# Editing a minibinder against bacterial arsenate reductase

The target, arsenate reductase: MAATLYGFRSCDMVRNAIKWLDANGVAYTFFDYRKDALDPAVVDDWFARADWELVFNRNSTTFKELPEQQKVGIDAQRAKQMMLAETNLIKRPVLDTGDQLLLGFKAANWATALGK

The starting minibinder, 66 residues long: SKRAAKIERDIAKYVAKMEKSGKGLFAYFMISFYLEDLIKAEKDPKDKQVFQNGLATYQALAKAAQ

Predicted structure:
Amino acid sequence: MAATLYGFRSCDMVRNAIKWLDANGVAYTFFDYRKDALDPAVVDDWFARADWELVFNRNSTTFKELPEQQKVGIDAQRAKQMMLAETNLIKRPVLDTGDQLLLGFKAANWATALGK
Amino acid sequence: SKRAAKIERDIAKYVAKMEKSGKGLFAYFMISFYLEDLIKAEKDPKDKQVFQNGLATYQALAKAAQ
């Protein structure tokens, strides 16, 4: 099965991941979650396979600009709704190889995970 | 109470700002989460009712915007 790469093309890390995948001959389909709504079931799958806090992008300006009282008490269910309503809160890129879920692009980590 | 009234004014200001930038649905979810937590902690039944009315409002707006 071909991998699925999730993100949006204007993000530098997503562009770098695409360049790396192409250079290493890794087959993938790109899903742009700014162009098509991410299926809530995909988020459920990610949360089952990884700690939801690793998928939830607290480093985004969108999160940092929230009032302080809105940054506390976030659990997986609230994070899912926030991510589906605001894509800046989703980790980018996400690579789903079928058997692995890779969060954020780091060439050394992806080389190890994909045997390159 | 003065505290509950201030909270409601601050909520309305935040929501109005977010709606103008096209982020209404996100704001409705965030305010609903905040109101749920306020309701849970509130001991004064009059203030609790104010927050419950607000929660119903923003949950309805979220449903309509989805």
């Amino acid at each position: 099965m071909a991998a699925t790469l999730y993100g949006f093309r204007s993000c530098d890390m997503v562009r770098n991941a695409i360049k790396w995948l192409d250079a290493n001959g890794v087959a993938y389909t790109f899903f742009d979650y700014r162009k098509d709504a991410l299926d809530p079931a995909v988020v459920d799958d990610w949360f089952a396979r990884a700690d939801w806090e690793l998928v939830f992008n607290r480093n985004s300006t969108t999160f940092k600009e929230l009032p302080e009282q809105q940054k506390v008490g976030i659990d997986a269910q609230r994070a899912k709704q926030m991510m589906l309503a605001e894509t800046n809160l989703i980790k980018r890129p996400v690579l789903d190889t079928g058997d692995q879920l890779l969060l954020g692009f780091k060439a050394a980590n992806w080389a190890t995970a994909l045997g390159k | 109470s003065k505290r509950a009234a201030k909270i409601e004014r601050d909520i309305a200001k935040y929501v109005a700002k977010m709606e103008k930038s096209g982020k209404g649905l996100f704001a409705y979810f965030m305010i609903s989460f905040y109101l749920e937590d306020l309701i849970k902690a509130e001991k004064d039944p009059k203030d609790k009712q104010v927050f419950q009315n607000g929660l119903a409002t923003y949950q309805a707006l979220a449903k309509a915007a989805q």

The site pairs a nonpolar patch (target L66, M82, A85 and L89) with polar neighbors, including Q70, Q81 and the positively charged R78. The binder meets it mainly through helix 2, while Y14 on helix 1 touches target P67.

All structures and binding effects here are computed predictions, not measurements. Each variant edits the best design so far, the incumbent, and is compared with it.

## F33V

Binder F33, on helix 2, lies against target R78, Q81 and M82, with a backbone hydrogen bond to R78. What happens with a smaller valine?

Result: The predicted effect is strongly negative. The variant cannot be placed reliably, so its contacts are unknown, but valine plausibly offers too little surface to replace the ring.

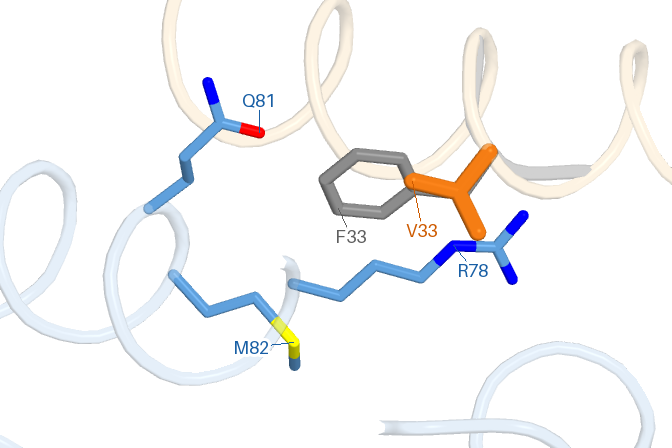
F33V laid onto the incumbent's pose, with the old side chain gray, the new one orange, and target R78, Q81 and M82 blue. These views use one predicted model apiece and draw its polar contacts as dashes; the text goes by what most predictions agree on, which may be fewer bonds.

## F26M

On helix 2, binder F26 nestles among target L66, M82, A85, E86 and L89. How does flexible methionine compare?

Result: The edit has a negative predicted effect, and no dependable pose emerges. A rigid ring may fill this mostly nonpolar patch better.

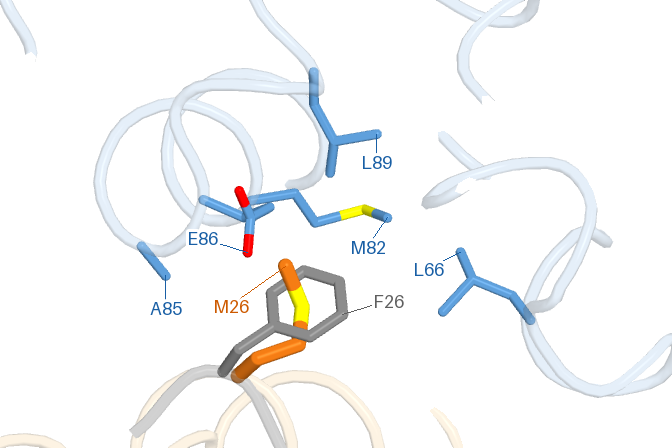
F26M with target L66, M82, A85, E86 and L89.

## F33P

What if proline replaces binder F33 against target R78, Q81 and M82?

Result: The predicted effect is large and negative, and the binder's placement is uncertain. Proline removes the ring and, lacking a backbone NH, probably disturbs helix 2 as well.

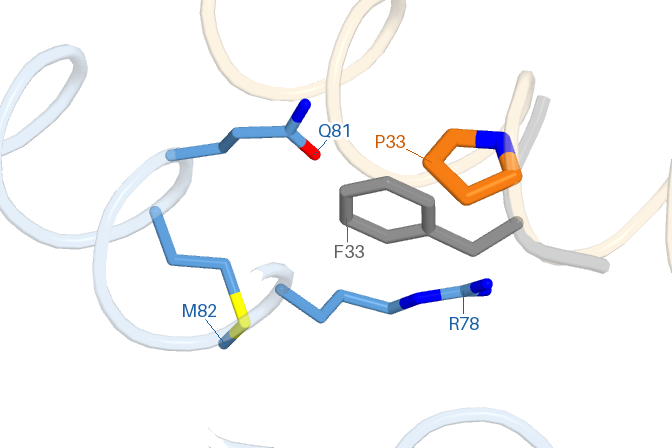
F33P with target R78, Q81 and M82.

## I31S

Binder I31, on helix 2, only grazes target Q70. What does a small, polar serine do here?

Result: The predicted effect is positive, and I31S joins the incumbent. S31 makes no consistent target contact, but binder M30 now reaches target L66. Removing bulk may let the helix settle closer.

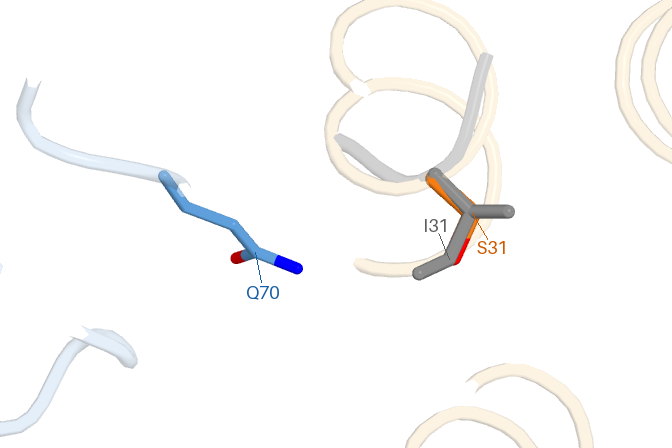
I31S with target Q70.

## F29V

The ring of binder F29, on helix 2, rests against target Q81 and A85. How does trimming it to valine play out?

Result: A strongly positive predicted effect makes I31S + F29V the incumbent. V29 only brushes Q81 and A85, and binder Y14 loses a hydrogen bond to target Q70. These contacts do not explain the gain, though the ring may have crowded the interface.

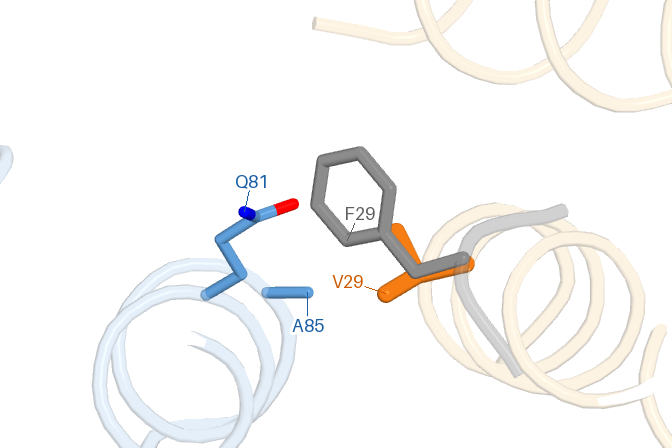
F29V with target Q81 and A85.

## D37L

Binder D37, on helix 2, forms a salt bridge with target R78. What follows from a nonpolar leucine?

Result: The predicted effect is strongly negative. L37 merely skims target V72 and R78, and binder F33 loses its backbone hydrogen bond to R78. The salt bridge probably helps hold that arginine in position.

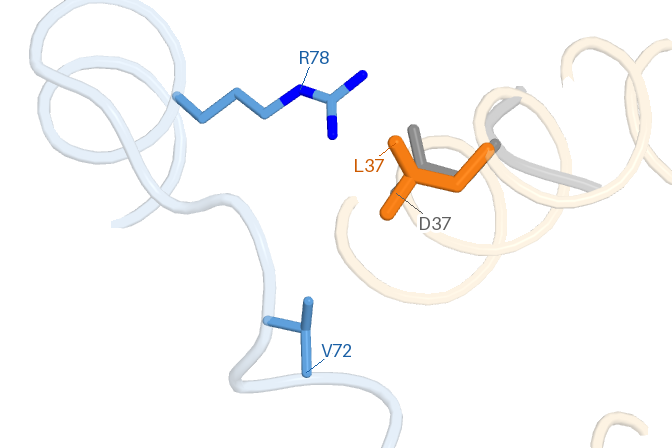
D37L with target V72 and R78.

## F33D

Binder F33 covers target Q81, M82 and the positive R78. How does a negatively charged aspartate fare there?

Result: It has a large negative predicted effect. D33 hydrogen-bonds to Q81 rather than pairing with R78, and binder L25, M30 and E36 lose their contacts with target A85, Q70 and R78, respectively. Binder Y14 gains target L66, while binder M18 and K23 gain target E65, suggesting that the binder shifts without the ring.

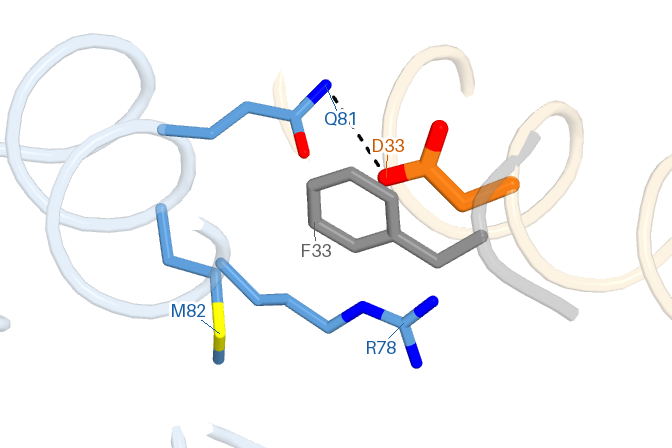
F33D with target R78, Q81 and M82.

## D37Q

Binder D37 pairs its charge with target R78. What if it becomes glutamine, polar but neutral?

Result: The predicted effect is strongly negative. Q37 touches R78, but the salt bridge and binder F33's backbone hydrogen bond are gone. Together with D37L, this suggests that the charge matters.

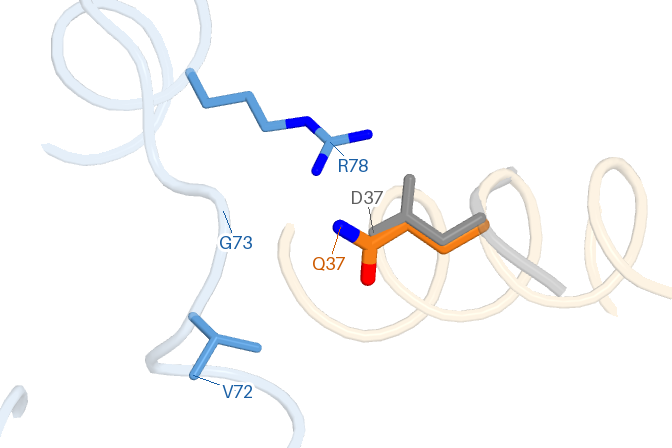
D37Q with target V72, G73 and R78.

## F33T

How does small, polar threonine do in place of binder F33, beside target R78, Q81 and M82?

Result: The predicted effect is negative by a wide margin. T33 touches only R78. The gains at target L66 and E65 seen with F33D recur, as do the losses at binder M30 and E36, pointing to a similar shift.

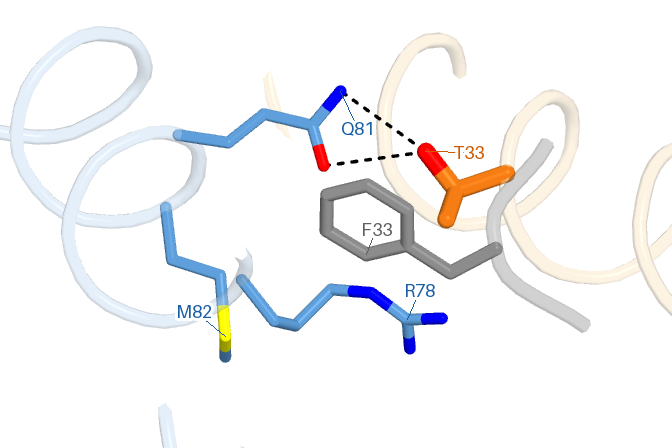
F33T with target R78, Q81 and M82.

## A16K

Binder A16, on helix 1, has no regular contact with the target. What does a charged lysine change?

Result: The predicted effect is about neutral, and the incumbent stays. K16 also lies outside the interface, which likely explains the tolerance.

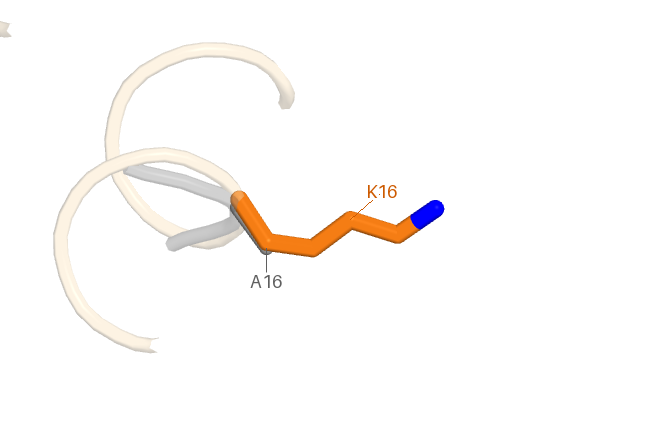
A16K, with no target residue near enough to draw.

## F33R

Binder F33 presents a broad face to target R78, Q81 and M82. What about arginine, also large but positively charged?

Result: A strongly negative predicted effect follows. R33 touches R78, bringing like charges together, and contacts elsewhere rearrange as with F33D. Repulsion may add to the cost of losing the ring.

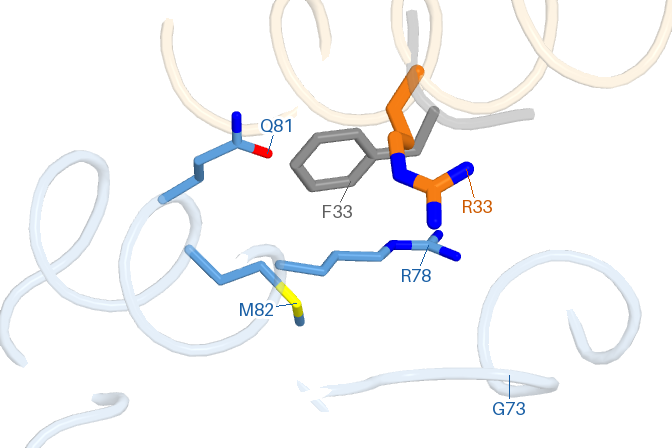
F33R with target G73, R78, Q81 and M82.

## E36D

On helix 2, binder E36 also makes a salt bridge with target R78. What happens when this acid is shortened?

Result: The predicted effect is essentially neutral, so E36 stays. D36 hardly reaches R78, suggesting that this bridge matters less than the one from binder D37.

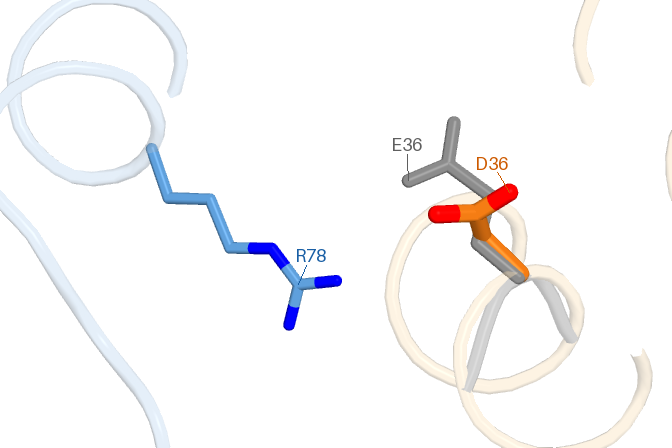
E36D with target R78.

## A12G

Binder A12 sits on helix 1 without a lasting target contact. How does glycine compare?

Result: With a roughly neutral predicted effect, the edit is not kept. G12 makes no lasting contact either, and glycine's tendency to loosen helices has no evident cost here.

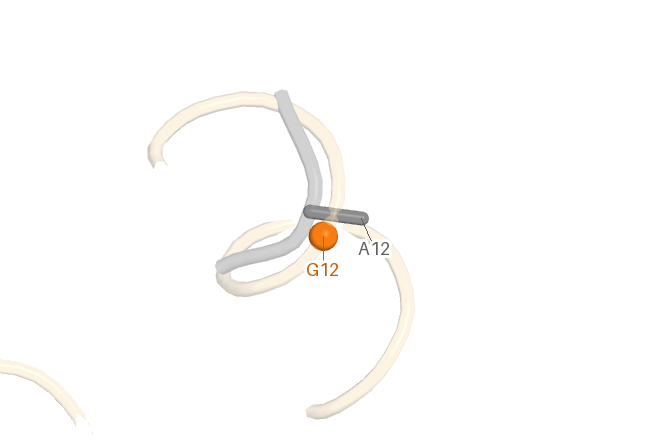
A12G, with no target residue near enough to draw.

## M30T

Binder M30, on helix 2, touches target L66, Q70 and M82. What does the shorter threonine bring?

Result: The predicted effect is positive, and the incumbent becomes I31S + F29V + M30T. T30 keeps L66 and M82 and hydrogen-bonds to Q70, so its methyl and hydroxyl seem to suit this mixed surface. Binder Y14 gains target L66, binder V29 settles against target Q81, and binder K23 forms a salt bridge with target E65, although binder F33 leaves M82.

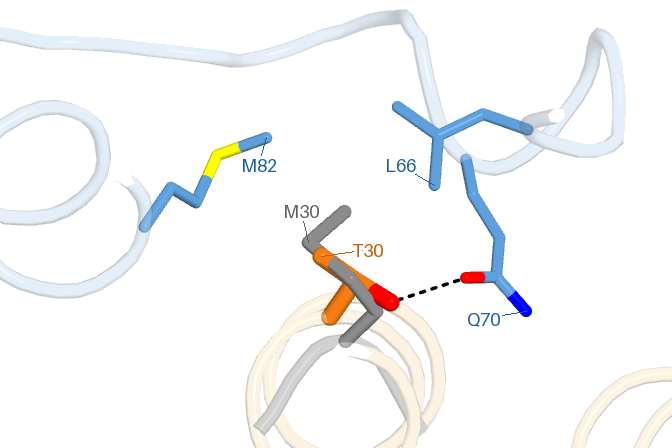
M30T with target L66, Q70 and M82.

## F33D with T30 in place

Binder F33 now lies against target R78 and Q81, retaining its backbone hydrogen bond to R78. How does aspartate fare in this setting?

Result: The predicted effect is negative, though less so than before. D33 keeps the hydrogen bond and packing with R78 and adds a salt bridge to it, but loses Q81. The charge pair apparently cannot make up for the ring.

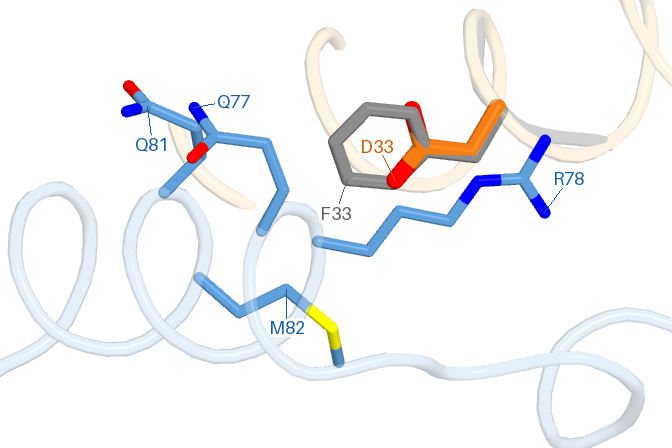
F33D with target Q77, R78, Q81 and M82.

## V29D

Binder V29 leans on target Q81. What happens with aspartate, similar in size but charged?

Result: This edit's predicted effect is negative. D29 touches and hydrogen-bonds to Q81. Binder K23 gains target E86 and binder F33 regains target M82, but binder F26 loses target A85. Partly burying a charge may cost more than the hydrogen bond returns.

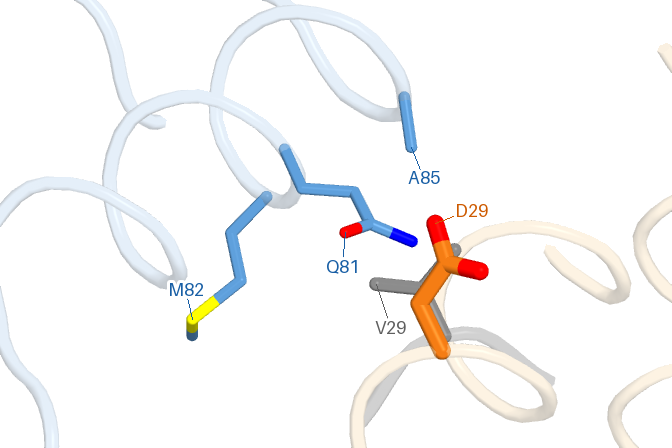
V29D with target Q81, M82 and A85.

## The final design: I31S + F29V + M30T

The best design of the series, with a strongly positive predicted effect relative to the start: SKRAAKIERDIAKYVAKMEKSGKGLFAYVTSSFYLEDLIKAEKDPKDKQVFQNGLATYQALAKAAQ

Its interface is modelled with confidence, and here binder S31 joins T30 in hydrogen-bonding to target Q70.

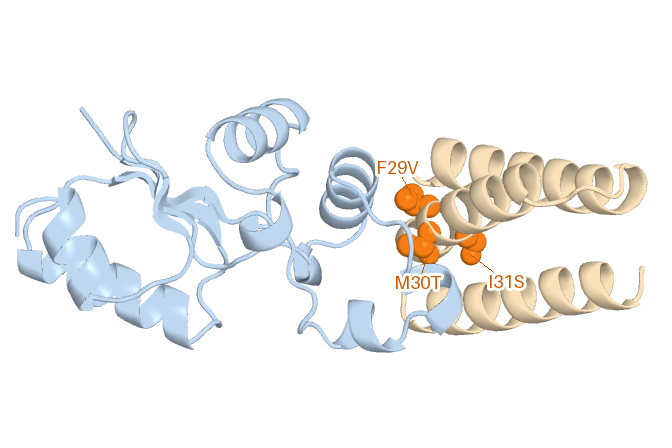
The final complex, with the target pale blue, the binder pale orange, and side chains that differ from the start as orange spheres.

## What this target wants from a binder

The predictions favor a helix carrying phenylalanines at binder positions 26 and 33. F26 covers the nonpolar patch of target L66, M82, A85 and L89, while F33 lies along target R78 and Q81. They also favor an acid at binder position 37 to pair with R78.

Between the rings, compact side chains do best: nonpolar valine at 29, threonine at 30 where nonpolar and polar surfaces meet, and serine at 31 beside target Q70. Binder positions 12, 16 and 36 tolerate the single edit tried at each.

The changes to avoid, by these predictions, are replacing either anchoring ring, neutralizing binder D37, and placing a bulky ring or an acid at binder position 29.